Tuning a nanobody against the Ig-like C2-type domain of human OX-2 membrane glycoprotein

The nanobody covers a patch of beta strands and adjoining loops on the Ig-like C2-type domain of human OX-2 membrane glycoprotein. Methionine, phenylalanine, leucine and valine make much of this surface hydrophobic, with lysine, glutamine and aspartate alongside. All structures and outcomes here come from computation, with no experimental measurement.

Target sequence: QPIVSLHYKFSEDHLNITCSATARPAPMVFWKVPRSGIENSTVTLSHPNGTTSVTSILHIKDPKNQVGKEVICQVLHLGTVTDFKQTVNKG

Starting nanobody: QVQLQESGGGLVQAGGSLRLSCTYSGQTSSIYAIGWFRQAPGKERETVATINIKTGATQYADAVKGRFTISRDNAKDTVYLEMNSLKPEDTAVYYCASLDYGGKDPGFSNWGQGTQVTVSS

In silico complex, binder last:
Amino acid sequence: QPIVSLHYKFSEDHLNITCSATARPAPMVFWKVPRSGIENSTVTLSHPNGTTSVTSILHIKDPKNQVGKEVICQVLHLGTVTDFKQTVNKG
Amino acid sequence: QVQLQESGGGLVQAGGSLRLSCTYSGQTSSIYAIGWFRQAPGKERETVATINIKTGATQYADAVKGRFTISRDNAKDTVYLEMNSLKPEDTAVYYCASLDYGGKDPGFSNWGQGTQVTVSS
């Protein structure tokens, strides 16, 4: 079972949503979004115990349309897909 | 509205090779990953290999690691499964399936009809 975290942070006029999954072999991380063209960045880190962390950061500029909406990180590992959900609130 | 079609199955002797093709069409921009799955008579369907069609990253089931290779040709909207060193226990119907956005449940949502692979001794 992958170990997964999902969190978000507002910075000025940006929203960064971070999903990290750790497993052996390396998991895959996807964002369940209406369009595939949304910009993200991904970092992969191999650990000495043979596990790999894959971290994807979804970068959203001018995010007022995202407040109150759910984001879904999908983790695919050895054919199993699990959704991790977070509602974005500004507080 | 994603359609998938497998091809390339057939009868092959143990130790032989086959290449399966999975061609996808329809709303293909929504697809994140393609997987190959197989089901032998009387057994549960099992995962063979998956590929992230955007990055090319792959995962393999232990039973096929080192013998099978999943690959993509995004220009042709096609994913391949190159199967080498085939064994009788690889005999199954092979399915491809897509993972895309918009589904209510987790999991691969669009499935092909399957192609038979038979490995004789």

Numbering runs sequentially along each chain, without an antibody scheme. Target residues are always labelled as such, and all others belong to the nanobody.

1. The first candidate is N52S, at a CDR2 asparagine resting against target M28 and F30. It ties with the start by the score and is not kept. Serine retains only target F30, so the methionine contact seems dispensable.

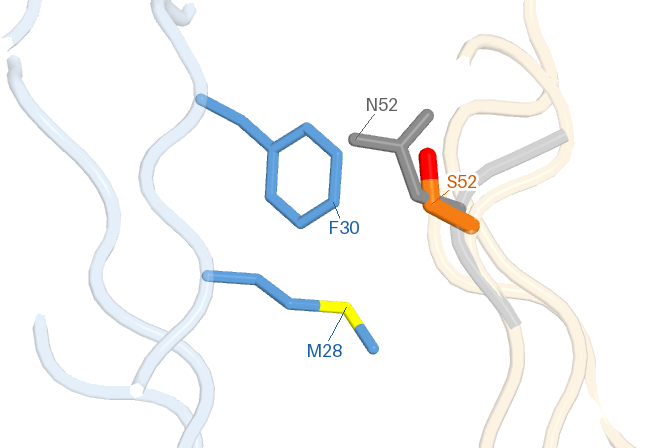
N52S beside target M28 and F30, with the old side chain gray, the new one orange and target residues blue. The close-ups each come from a single predicted structure, whose polar contacts are dashed; the description keeps to bonds found in a majority of the models.

2. A33P+Y101L changes a CDR1 alanine that grazes target F30 and L76, and a CDR3 tyrosine lying against target K32 and V33. The pair is inferior by the score. Proline meets target F30 and leucine keeps only target K32, while framework T47 loses target L78 and F108 loses target G79. Those remote losses suggest altered seating.

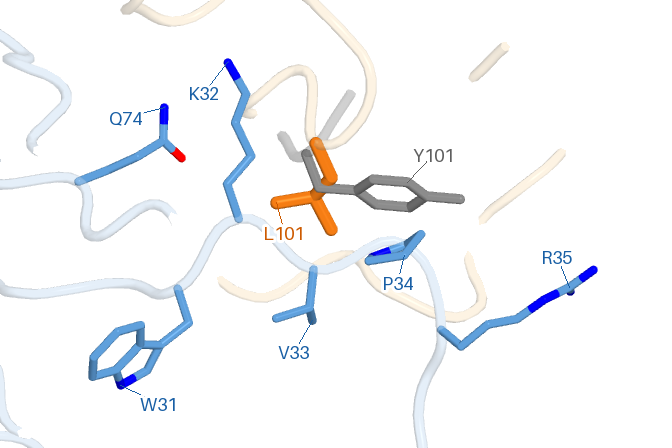
Y101L with target W31, K32, V33, P34, R35 and Q74.

3. G107S adds a side chain to a CDR3 position that only brushes target V81. This candidate is superior by the score and becomes the running best. Serine's own contact stays marginal, but L99 gains target L76 and P106 gains target T82, perhaps because the loop is less flexible.

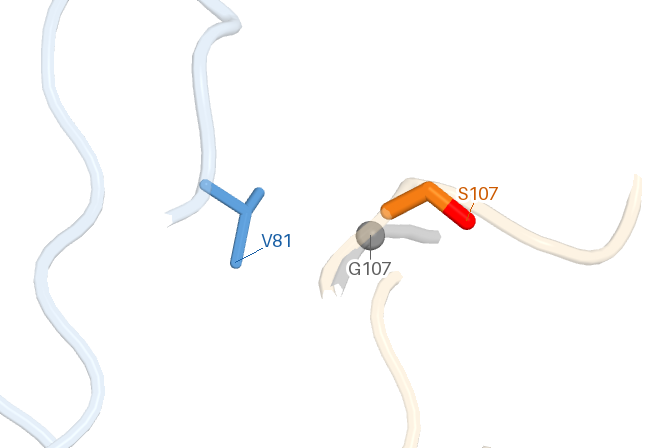
G107S near target V81.

4. A33L+G103L enlarges the alanine near target F30 and L76, and a CDR3 glycine whose backbone hydrogen-bonds to target K32. It is far inferior by the score. No reliable pose emerges, so crowding is only a guess.

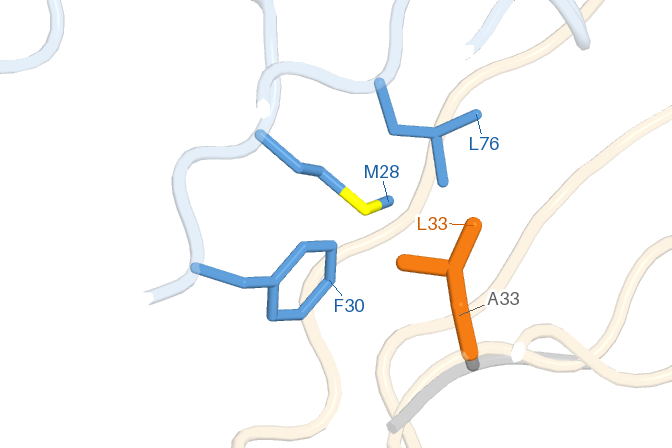
A33L overlaid on the earlier pose, with target M28, F30 and L76.

5. Y32L+N52S replaces a CDR1 tyrosine that touches target F30 and hydrogen-bonds to the backbone of target W31, plus the asparagine on target M28 and F30. Superior by the score, the pair is carried forward. Leucine keeps target F30 without the hydrogen bond, and serine only skims its neighbours. Y101 gains a backbone hydrogen bond to target K32, while L99 loses target L76. Since N52S alone is neutral in candidate 1, the benefit probably comes from leucine or the combination.

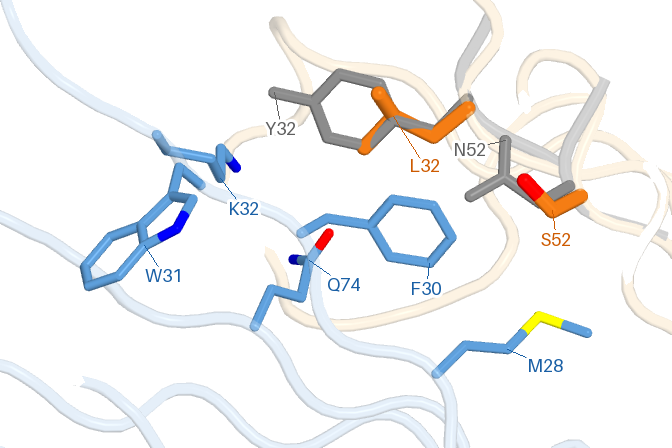
Y32L+N52S with target M28, F30, W31, K32 and Q74.

6. L32G+S52V removes the side chain on target F30 and puts a branched one where serine skims target M28 and F30. By the score it is far inferior, and the complex cannot be placed confidently. Lost hydrophobic cover or an awkward valine could be responsible.

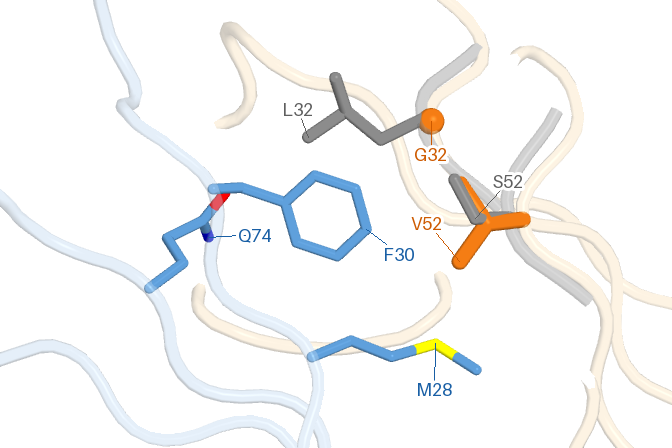
L32G+S52V with target M28, F30 and Q74.

7. Y101N shortens a residue that lies against target K32, bonds to it through its own backbone, and hydrogen-bonds to the backbone of target V33. The score is essentially unchanged, and tyrosine stays. Asparagine makes no persistent contact, suggesting that these interactions contribute little.

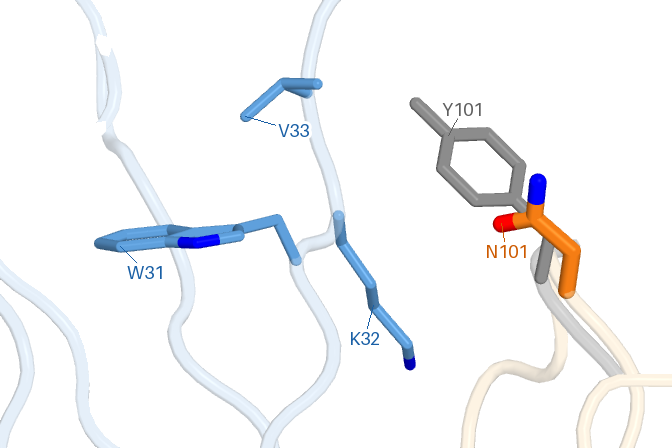
Y101N beside target W31, K32 and V33.

8. S52T+P106K alters the serine near target M28 and F30, and a CDR3 proline spanning target V81, T82 and D83. The result is far inferior by the score. Threonine packs against both neighbours, lysine misses target T82, and the Y101 backbone bond disappears. Proline's shaping of the loop may matter more than a positive charge near target D83, though threonine could share the blame.

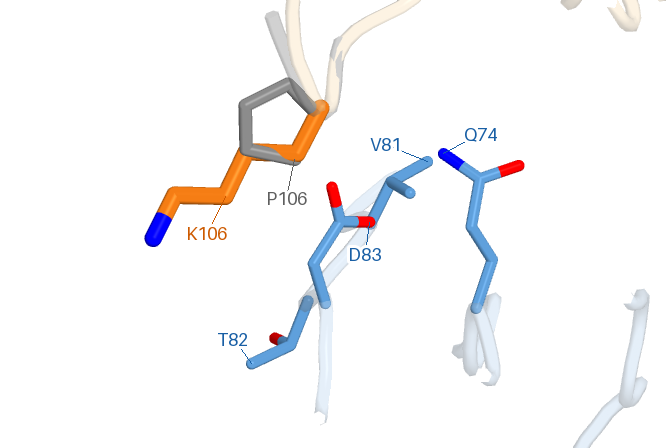
P106K with target Q74, V81, T82 and D83.

9. L99Y+P106N puts polar groups in place of that proline and the CDR3 leucine touching target F30, Q74 and V81. It proves inferior by the score. Both newcomers touch target V81 and hydrogen-bond to target Q74, and asparagine also bonds to target D83. However, T47 loses target G79, F108 loses target V81, and Y101 loses its backbone bond. The new bonds apparently do not repay the disturbed packing.

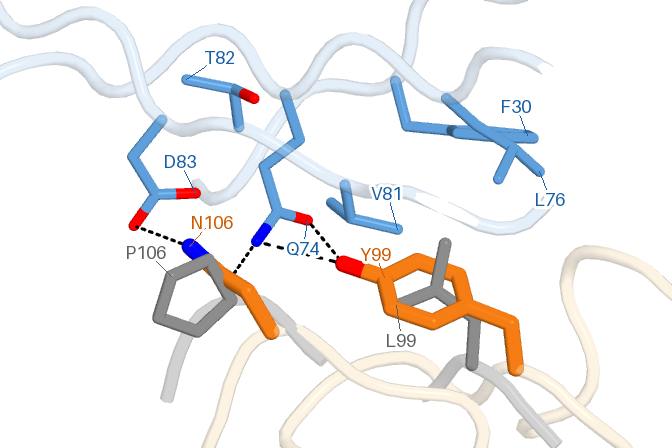
L99Y+P106N with target F30, Q74, L76, V81, T82 and D83.

10. L99I+S107R changes the same leucine and the serine brushing target V81. This one ranks far inferior by the score. Isoleucine keeps only target V81, which arginine merely grazes. S52 gains target F30, but P106 loses target T82, F108 loses target V81, and the Y101 backbone bond goes. Branching close to the backbone or arginine's bulk may unsettle CDR3.

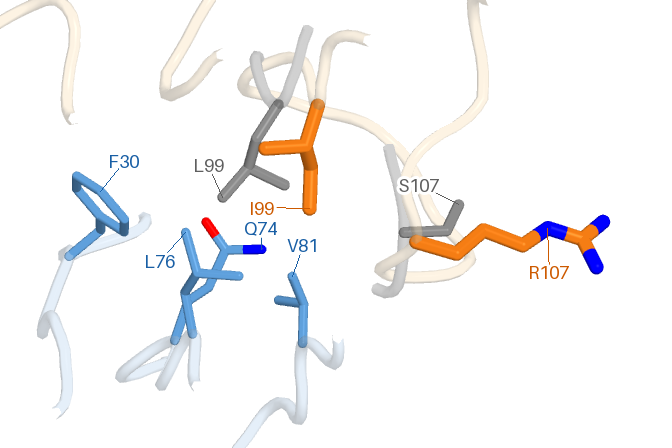
L99I+S107R with target F30, Q74, L76 and V81.

11. Q59F+L99M varies that leucine again, along with a CDR2 glutamine that hydrogen-bonds to the backbone of target A26, L76 and L78 and touches target M28 and H77. The candidate is far inferior by the score, with no dependable pose. Phenylalanine cannot make those bonds, a plausible cause, although methionine is not tested separately.

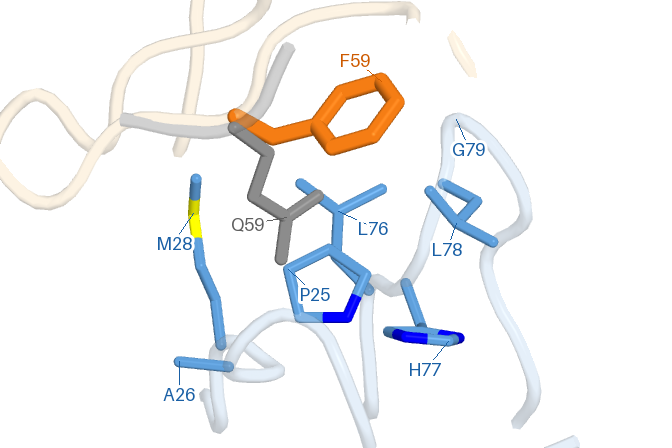
Q59F with target P25, A26, M28 and L76 through G79.

12. L99F+F108Q puts a ring at the leucine and removes the CDR3 ring covering target L76, G79 and V81. By the score, the exchange is far inferior. The pose shifts, F99 takes over those target residues, and glutamine has no stable contact. T50 gains target M28, but G103 loses its bond to target K32 and P106 leaves target V81 and T82. The patch seems to draw in the replacement ring at the expense of other contacts.

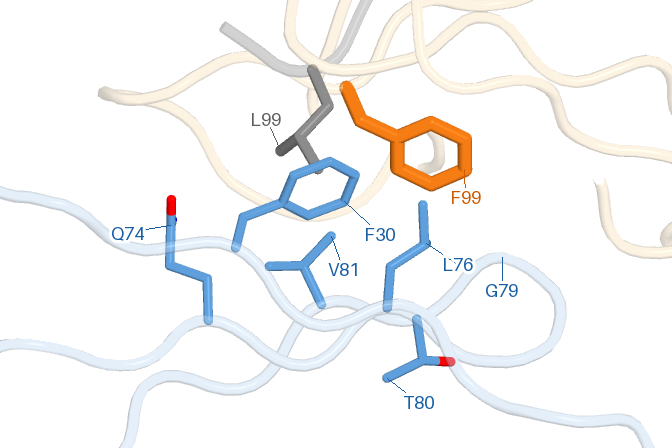
L99F with target F30, Q74, L76, G79, T80 and V81.

13. A57G+S107G introduces glycines where a CDR2 alanine grazes target M28 and the serine grazes target V81. It comes out far inferior by the score. Both light contacts persist, but P106 loses target T82 and Y101 its backbone bond. Added flexibility is a likely reason, consistent with candidate 3, though A57G may contribute.

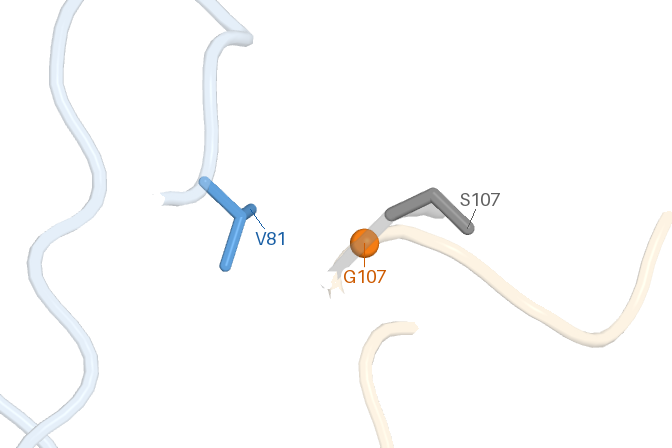
S107G near target V81.

14. G103L alone replaces the glycine whose backbone bonds to target K32. Leucine is inferior by the score. That bond survives while Y101's is lost, which candidate 7 suggests is a small cost. Glycine may instead permit a loop shape that leucine strains.

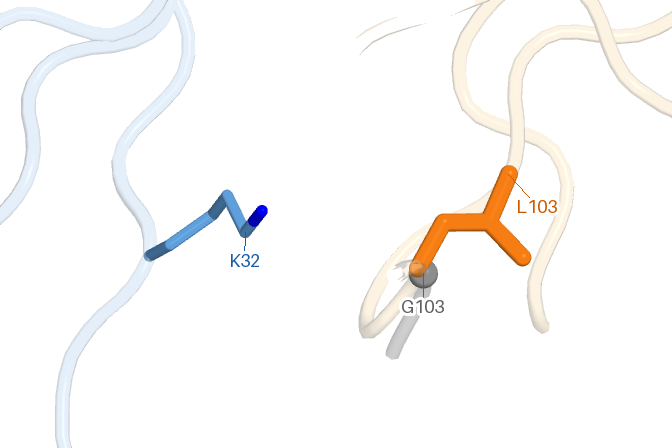
G103L beside target K32.

15. S52Q+F108V lengthens the serine near target M28 and F30 and shrinks the phenylalanine on target L76, G79 and V81. The combination is far inferior by the score and yields no trustworthy pose. Valine may be too small, or glutamine too large.

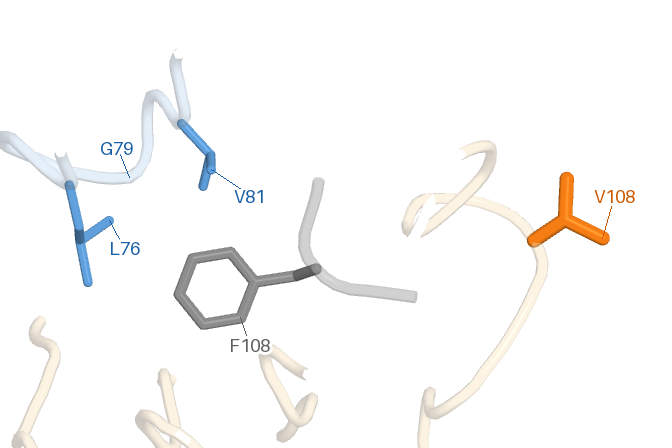
F108V overlaid on the earlier pose, with target L76, G79 and V81.

16. F108I changes only the ring on target L76, G79 and V81. It too is far inferior by the score, with no confidently placed complex. Hydrophobicity alone appears insufficient here, and the patch probably needs phenylalanine's reach and flat face.

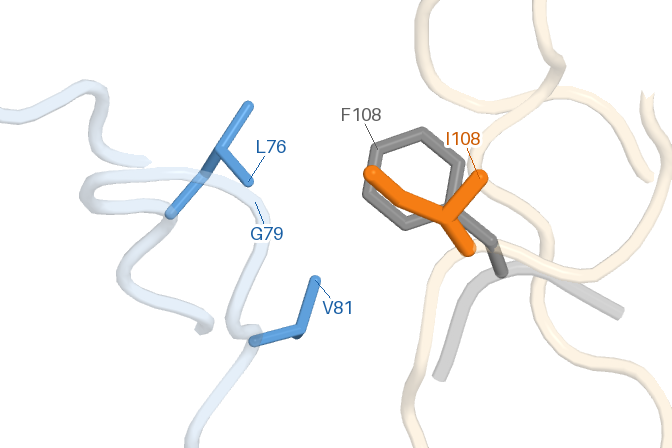
F108I with target L76, G79 and V81.

17. L32I+S52N swaps the leucine on target F30 for its isomer and restores asparagine where serine skims target M28 and F30. The score places it as inferior. Isoleucine keeps target F30 and asparagine contacts both residues, while the Y101 backbone bond is lost. Given the tie in candidate 1, isoleucine's shape is the likelier cause.

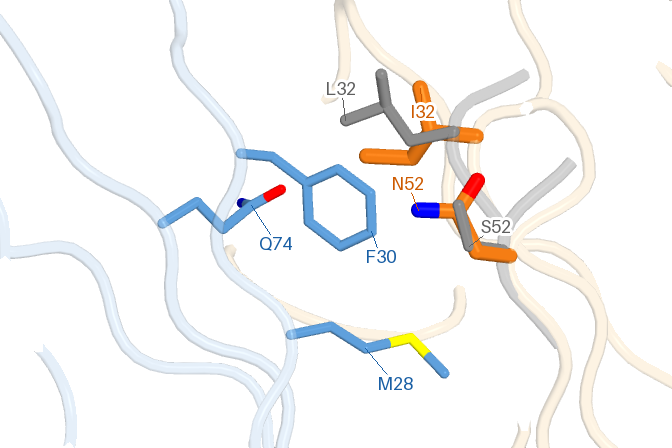
L32I+S52N with target M28, F30 and Q74.

18. T55S+G102Y changes CDR2 and CDR3 residues that have no lasting target contact. The pair is superior by the score and becomes the running best. Neither new residue engages the target steadily, although S52 now settles against target F30. The contacts do not clearly explain the gain.

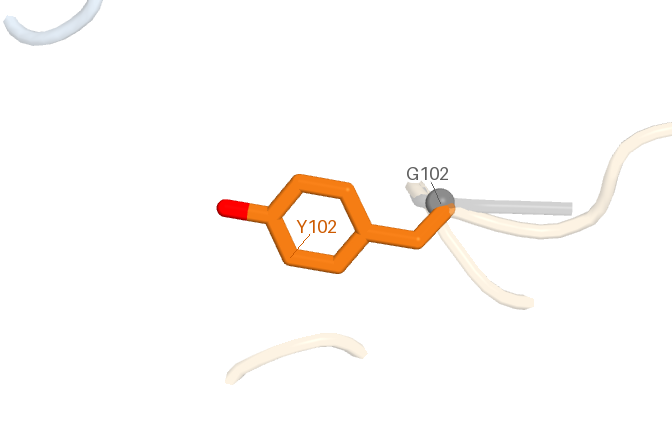
G102Y, with no target residue close enough to draw.

The best design overall is candidate 18, carrying Y32L+N52S+T55S+G102Y+G107S. It is far superior to the start by the score, and its interface is predicted with confidence.

Final nanobody: QVQLQESGGGLVQAGGSLRLSCTYSGQTSSILAIGWFRQAPGKERETVATISIKSGATQYADAVKGRFTISRDNAKDTVYLEMNSLKPEDTAVYYCASLDYYGKDPSFSNWGQGTQVTVSS

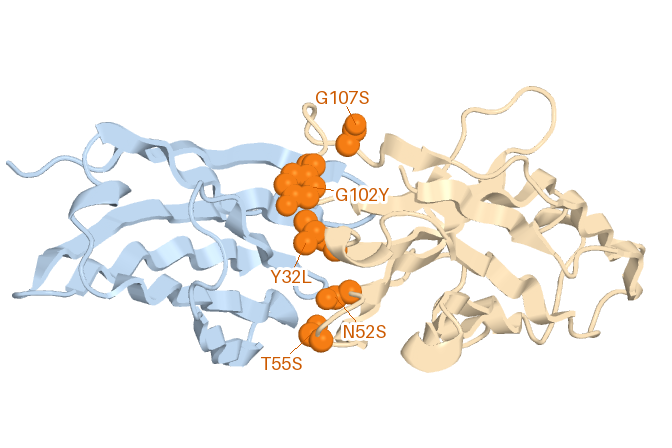
The final complex, with the target pale blue, the nanobody pale orange and side chains that differ from the start as orange spheres.

For this target, the predictions favor closely fitted hydrophobic side chains: phenylalanine at 108 over target L76, G79 and V81, leucine at 99 across target F30, Q74 and V81, and leucine at 32 on target F30. Proline at 106 covers target V81 through D83. Polar anchoring comes from Q59 and T47, which hydrogen-bond to the target backbone, and from the G103 backbone, which bonds to target K32.

Around these, the predictions favor serine at 107, accept serine at 52 and asparagine at 101, and support S55 and Y102 as a pair. They argue against replacing F108 with a smaller side chain or G103 with leucine. On the weaker evidence of paired substitutions, they also discourage changing Q59, L99 or P106, enlarging A33, and adding glycines to the loops.